The target is 60S ribosomal protein L41 from Ochrophyta: MQIFVGSNAYEVDPSTSVEALKLQIENAEFVPAHQICLMNGADELEEGTLETNGVEGDDALEMRMAVTSGMRKKWKKKRMRRLRRKRRKMRQRAR

The starting binder is an antibody Fv, with its heavy chain (HC) and light chain (LC) each numbered sequentially: VH: QVQLVQSGAEVKKPGASVKVSCKAFGYTFTYYSIHWVRQAPGQGLEWVGWIRPYNGKTNYAQKFQGRVTMTRDTSISTAYMELSRLRSDDTAVYYCARKGAFGQPGGIWGQGTMVTVSS VL: DIQMTQSPSSVSASVGDRVTIACRASESISNYLNWYQQRPGKAPQLLIYAASNLESGVPSRFSGSGSGTDFTLTINSLQPEDFATYYCQQYYSGRPTFGGGTKLEIK

Predicted complex (target, then binder):
Amino acid sequence: MQIFVGSNAYEVDPSTSVEALKLQIENAEFVPAHQICLMNGADELEEGTLETNGVEGDDALEMRMAVTSGMRKKWKKKRMRRLRRKRRKMRQRAR
Amino acid sequence: QVQLVQSGAEVKKPGASVKVSCKAFGYTFTYYSIHWVRQAPGQGLEWVGWIRPYNGKTNYAQKFQGRVTMTRDTSISTAYMELSRLRSDDTAVYYCARKGAFGQPGGIWGQGTMVTVSS
Amino acid sequence: DIQMTQSPSSVSASVGDRVTIACRASESISNYLNWYQQRPGKAPQLLIYAASNLESGVPSRFSGSGSGTDFTLTINSLQPEDFATYYCQQYYSGRPTFGGGTKLEIK
Repeated sequence: MQIFVGSNAYEVDPSTSVEALKLQIENAEFVPAHQICLMNGADELEEGTLETNGVEGDDALEMRMAVTSGMRKKWKKKRMRRLRRKRRKMRQRAR
Repeated sequence: QVQLVQSGAEVKKPGASVKVSCKAFGYTFTYYSIHWVRQAPGQGLEWVGWIRPYNGKTNYAQKFQGRVTMTRDTSISTAYMELSRLRSDDTAVYYCARKGAFGQPGGIWGQGTMVTVSS
Repeated sequence: DIQMTQSPSSVSASVGDRVTIACRASESISNYLNWYQQRPGKAPQLLIYAASNLESGVPSRFSGSGSGTDFTLTINSLQPEDFATYYCQQYYSGRPTFGGGTKLEIK
């Protein structure tokens, strides 16, 4: 299904975890996933899946950034290394 | 392309039940809630409830709690609304409508199903 | 549940007139408000979403405004096809509710 984060469209599934969506945003928009806060109206998406948070097709989420370091260039280089390792951590948390 | 097609008109006696169907075309049925809205002759729109086809979760207007049951069959992309213990003031057109990008319901409505309850 | 109050319940107007229809929510709904047009014997058609955004294909003579509790639908230069019933509807809560409707009749 398609959803929107700000003005950007993302292809997801109802079973997609919140953390997996944050990783998709990190890869597409070059922002650190751990700094991403996703809002559906007043409600923050912290855990679970899009479906357990009541997110459906064509919903628009707002992205807020928690704390930003001035290290965006270094972050891009770290992104590729972290993507390989984050899959293991996310499987442990997605239970 | 995207459309909702409802079952035909029904005539029922008081105390009976009615089950209206709503078949979805042109999109992935499990991604969007289906709302049911009714309209008595000459009256306004009244929300009955919604169902999430992905998991079958429902939410009913308090007025209908205990009398309405919403179900779906994902294998045929069809939502159902069953209203029991019918009375004459349940006479109405019953619409199904899909969640839209910017509203629930949105801009995609079925053609309506007239349900007439008379003795 | 959030109550939606429309006024007036009916209005008589002539082709070319400007009409304003009010909608009030019993509590703040931000901008989570739709406007529908319904012609006799037809399903409602979405005109305006998020209080002020025109649905695709809706003529620019329609406009919506408001936020919080007070909303308006304005029709500039009425056309013959605009004589219908209009409904506001909130989607701020997971339990949508409609206004009572405003019937727009030819004078």

The site is acidic and made mostly of loops. It includes target Glu51, in a helix, the loop from Gly54 to Asp59, and the nonpolar side chains of Met1 and Pro14. All structures and binding outcomes here are computed, and none comes from an assay. Each candidate is compared with the parent, the best design so far, and its mutations carry forward only if it becomes the new parent.

The first candidate, HC Arg98Asp, changes a CDR-H3 residue that only grazes target Asp58. Predicted binding is greatly reduced, and no reliable pose emerges. Replacing a positive charge with a negative one probably repels this acidic surface.

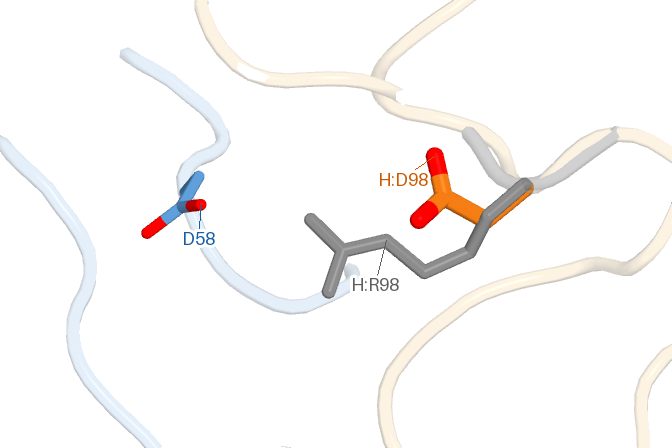
HC Arg98Asp is overlaid on the parent's pose near target Asp58, with the old side chain gray, the new one orange and the target blue. Each close-up shows one of several predicted models, with close polar atoms joined by dashes; the discussion ignores those that don't recur across predictions.

In CDR-H2, HC Tyr54His replaces a ring that rests against target Pro14 and Glu51. Predicted binding falls sharply, leaving the binder's placement uncertain. The smaller, more polar histidine may cover the proline poorly.

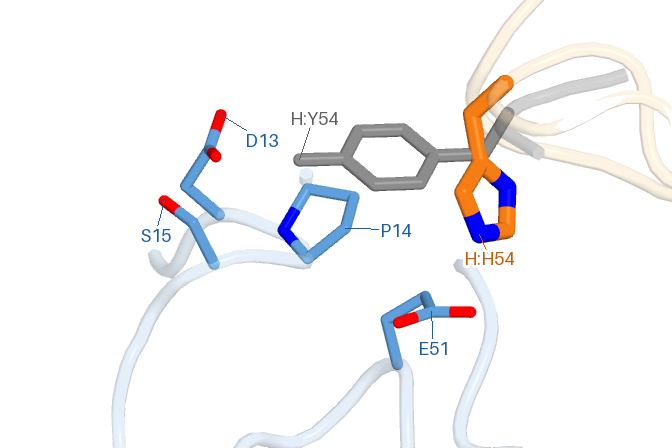
HC Tyr54His is overlaid on the parent's pose beside target Pro14 and Glu51.

HC Tyr54Arg removes the same ring, while HC Arg52Ser shortens a side chain that brushes target Glu51, Gly54 and Glu56. Together they greatly reduce predicted binding. Without a dependable pose, contacts cannot show which mutation matters more.

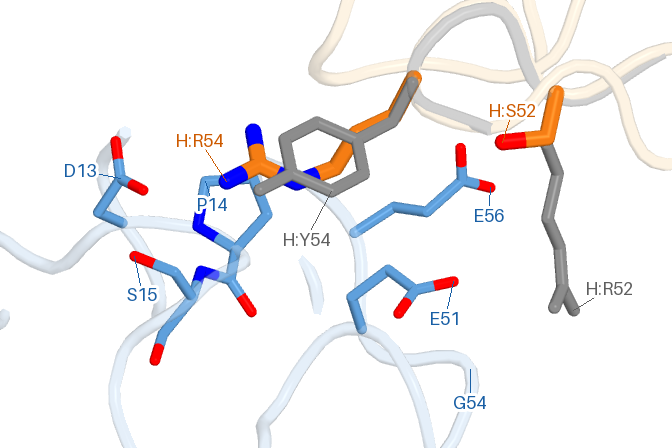
HC Arg52Ser and Tyr54Arg are overlaid on the parent's pose near target Pro14, Glu51, Gly54 and Glu56.

Another candidate pairs HC Tyr54Arg with HC Tyr31Ile. In CDR-H1, Tyr31 lies against target Met1 and Pro14 and makes a backbone-to-backbone hydrogen bond with Gly57. Predicted binding is reduced. The pose is uncertain, but losing both aromatic rings around target Pro14 is a plausible cause.

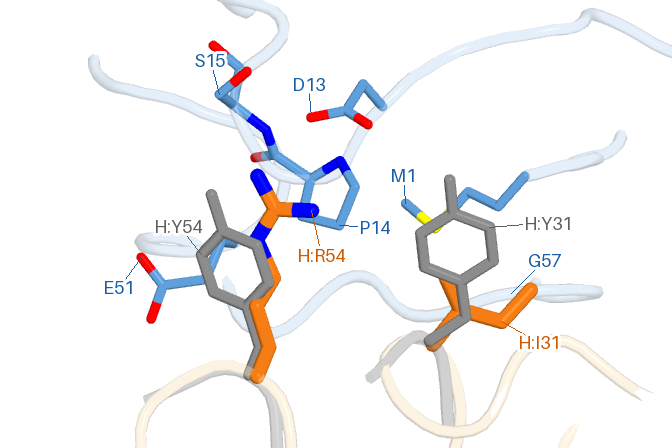
HC Tyr31Ile and Tyr54Arg are overlaid on the parent's pose near target Met1, Pro14, Glu51 and Gly57.

HC Tyr32Leu and Ala101Gly alter two neighbors of target Asp58. Both original residues contact it, and the tyrosine also hydrogen-bonds to it and touches target Gly57. The result is a large reduction in predicted binding, with no trustworthy pose. Leucine's lack of a hydroxyl may contribute, though the mutations are not separated.

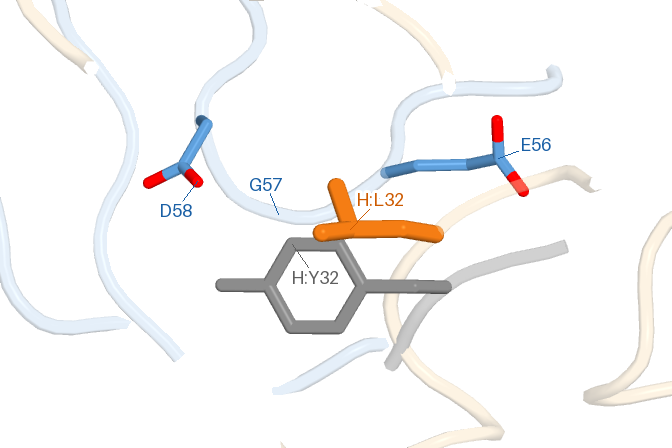
HC Tyr32Leu is shown with target Glu56, Gly57 and Asp58.

HC Tyr32Gln replaces that tyrosine again, now alongside HC Ser33Lys. The serine hydrogen-bonds to target Glu56 through both backbone and side chain. Predicted binding drops steeply, and the binder cannot be placed with confidence. Lysine may be too long here despite its complementary charge, or the missing ring may be responsible.

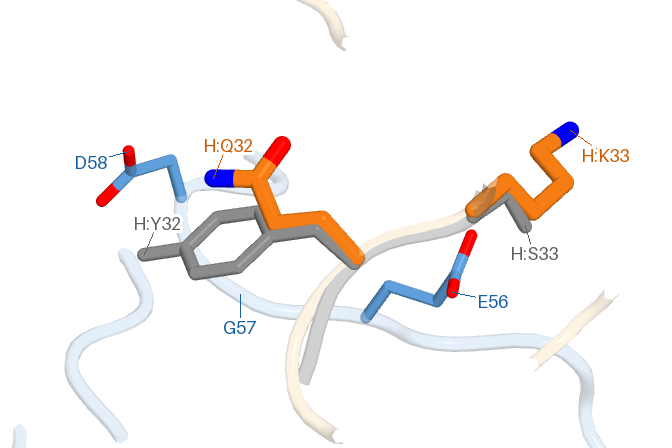
HC Tyr32Gln and Ser33Lys are overlaid on the parent's pose beside target Glu56, Gly57 and Asp58.

HC Asn55Ser shortens a hydrogen-bond partner of target Glu51, and HC Ala101Gly removes the methyl group beside target Asp58. Predicted binding is greatly improved, and this candidate becomes the parent. In a shifted pose, HC Ser55 nestles against Glu51 with backbone and side-chain hydrogen bonds, while HC Gly101 makes no lasting contact. HC Arg52 now lies against Glu51, forms a salt bridge with it and hydrogen-bonds to the backbone of target Gly54. The smaller residues may let CDR-H2 settle more closely, but neither can be credited alone.

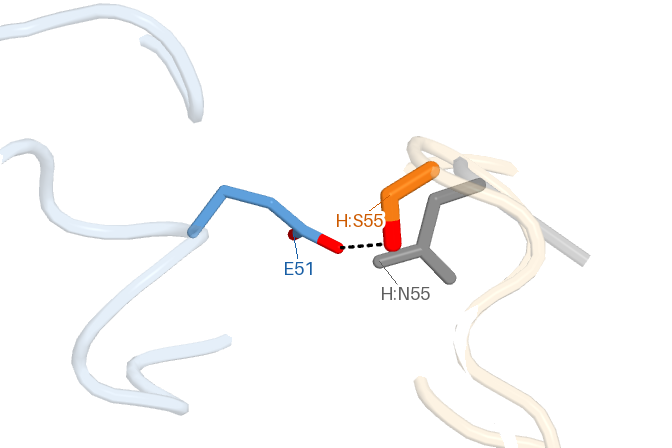
HC Asn55Ser is shown with target Glu51.

HC Tyr54Ile puts a branched aliphatic side chain in place of the ring touching target Pro14 and Glu51. Predicted binding is much reduced. Isoleucine reaches both residues, but the pose moves and HC Arg52 loses its hold on target Glu51 and Gly54. Hydrophobicity alone seems insufficient, and tyrosine's shape may help position the neighboring arginine.

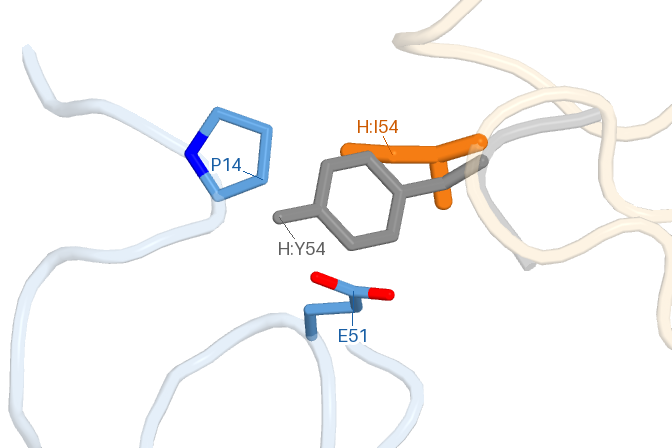
HC Tyr54Ile is shown with target Pro14 and Glu51, with the parent overlaid on the new pose.

HC Tyr31Trp enlarges the ring against target Met1 and Pro14, while LC Gly94Lys changes a CDR-L3 residue with no persistent target contact. The pair improves predicted binding and is carried forward. Tryptophan preserves the tyrosine's contacts, the new lysine just reaches target Asp43, and HC Lys99 gains a hydrogen bond to the backbone of target Asp58. Broader nonpolar coverage, added positive charge or both could explain the gain.

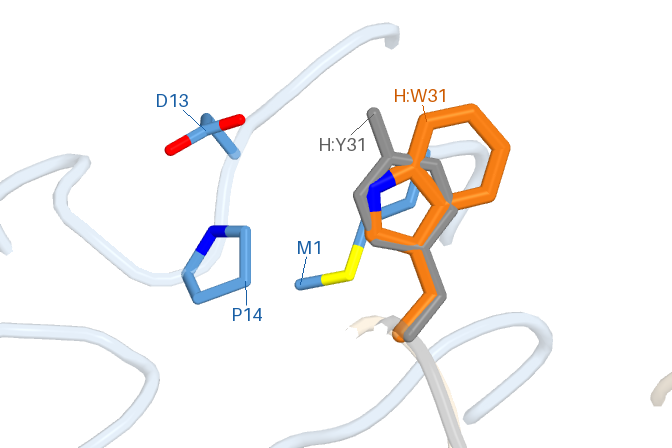
HC Tyr31Trp is shown with target Met1, Asp13 and Pro14.

HC Ser55Arg replaces the serine hydrogen-bonded to target Glu51. This reduces predicted binding. The new arginine forms a salt bridge with Glu51, but the serine's hydrogen bonds disappear, as do the contacts of HC Arg52 with Glu51 and its bond to target Gly54. The arginines appear to compete for one carboxylate.

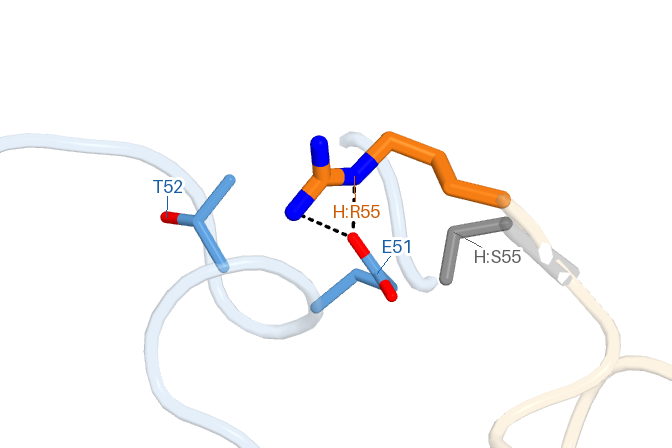
HC Ser55Arg is shown with target Glu51 and Thr52.

HC Trp31Tyr restores the smaller ring at target Met1 and Pro14, and HC Tyr32Leu removes the ring at target Gly57 and Asp58. Predicted binding suffers a large reduction. HC Tyr31 keeps the same partners, but HC Leu32 touches only Gly57, and HC Lys99 loses its bond to the Asp58 backbone. Releasing Asp58 probably matters, in keeping with the other replacements of HC Tyr32, although the reversion may also contribute.

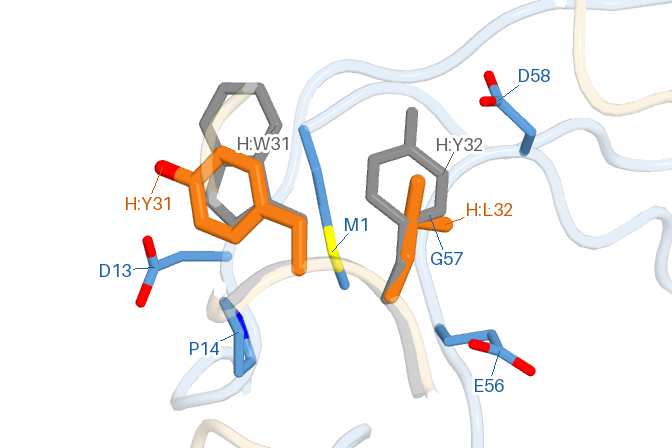
HC Trp31Tyr and Tyr32Leu are shown with target Met1, Pro14, Gly57 and Asp58.

In CDR-H3, HC Phe102Pro replaces a ring that leans on target Phe4. Predicted binding is improved, giving a new parent. The pose adjusts, and proline contacts both Phe4 and Asp58 of the target. Its compact ring may fit better while restraining the loop.

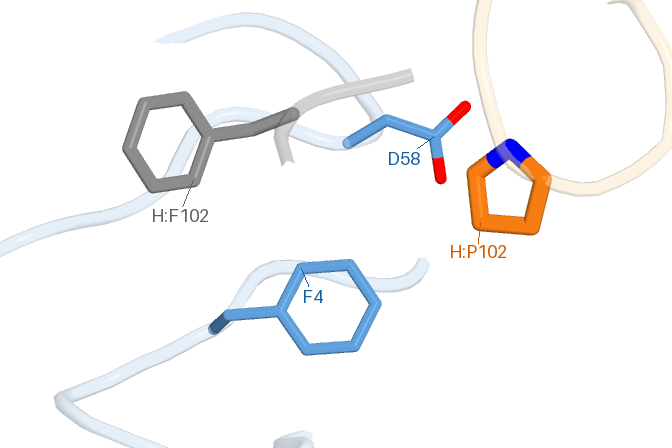
HC Phe102Pro is shown with target Phe4 and Asp58, with the preceding parent overlaid on the new pose.

HC Ser33Asn changes the serine bonded to target Glu56, and HC Tyr54Thr shrinks the side chain over target Pro14 and Glu51. This combination greatly reduces predicted binding. Asparagine touches Glu56 and keeps the backbone hydrogen bond but loses the side-chain one. Threonine still meets Pro14 and hydrogen-bonds to Glu51. However, the pose shifts, HC Arg52 loses a bond to the backbone of target Val55, and HC Ser55 no longer sits snugly against Glu51. Either mutation could be disturbing this network.

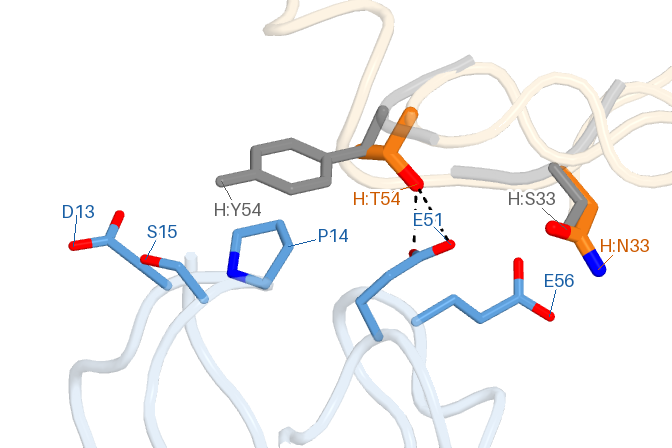
HC Ser33Asn and Tyr54Thr are shown with target Pro14, Glu51 and Glu56.

HC Arg52Ser, now alone, removes the arginine that salt-bridges target Glu51 and bonds to the backbones of Gly54 and Val55. Predicted binding is reduced. In the altered pose, serine hydrogen-bonds to Glu51 and HC Lys99 rests against target Asp58. These contacts apparently cannot replace arginine's charge and reach.

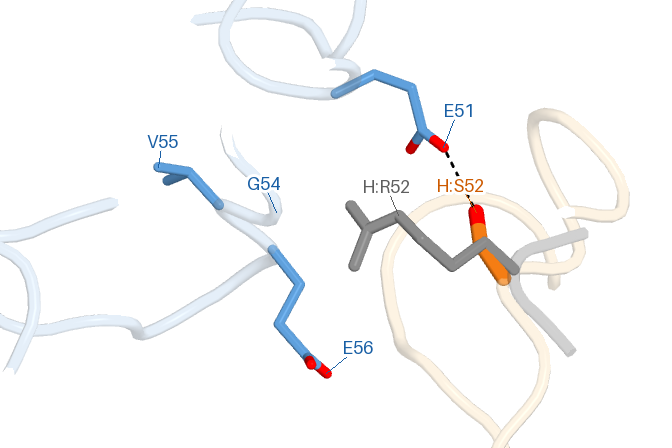
HC Arg52Ser is shown with target Glu51, Gly54, Val55 and Glu56.

HC Trp31Arg exchanges the ring covering target Met1 and Pro14 for a charged chain. Predicted binding is sharply reduced. The pose shifts, yet arginine keeps the same partners and adds a salt bridge to target Asp13, so the contacts do not explain the loss. A broad aromatic face may bury this patch better.

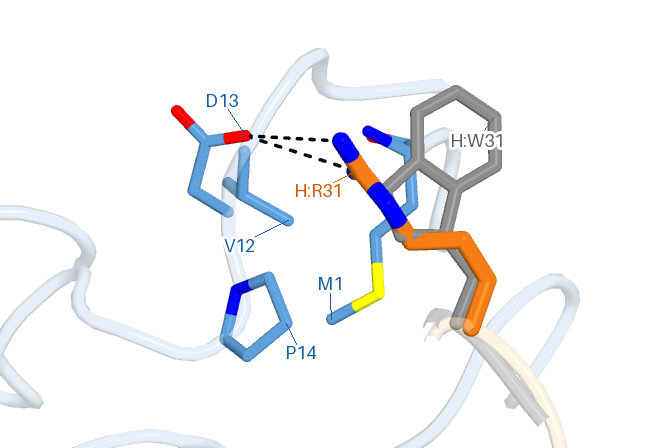
HC Trp31Arg is shown with target Met1, Val12, Asp13 and Pro14.

The best design combines HC Tyr31Trp, Asn55Ser, Ala101Gly and Phe102Pro with LC Gly94Lys. Its predicted binding is greatly improved over the start, and its interface is modelled with confidence. Its sequence is: VH: QVQLVQSGAEVKKPGASVKVSCKAFGYTFTWYSIHWVRQAPGQGLEWVGWIRPYSGKTNYAQKFQGRVTMTRDTSISTAYMELSRLRSDDTAVYYCARKGGPGQPGGIWGQGTMVTVSS VL: DIQMTQSPSSVSASVGDRVTIACRASESISNYLNWYQQRPGKAPQLLIYAASNLESGVPSRFSGSGSGTDFTLTINSLQPEDFATYYCQQYYSKRPTFGGGTKLEIK

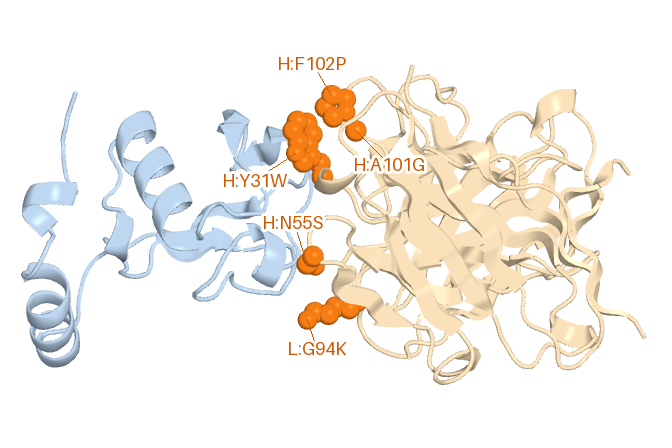
The final complex shows the target in pale blue and the binder in pale orange, with side chains that differ from the start as orange spheres.

Against this target, the predictions favor an interface carried mainly by the heavy chain. Large aromatics, HC Trp31 and Tyr54, suit the patch around target Pro14, and HC Tyr32 supplies a ring and a hydrogen bond at target Asp58. HC Arg52 and the small HC Ser55 share target Glu51, HC Ser33 bonds to target Glu56, and HC Lys99 pairs with target Asp59. Proline is preferred to phenylalanine at HC 102, beside target Phe4. The preferences at HC 32 and 33 rest on paired mutations, and the role of HC Lys99 on contacts alone.

The predictions disfavor aspartate at HC 98, loss of the interface aromatics at HC 31, 32 and 54, and arginine at HC 31 or 55. Even on an acidic surface, a new salt bridge may not repay the packing or hydrogen bonds it displaces.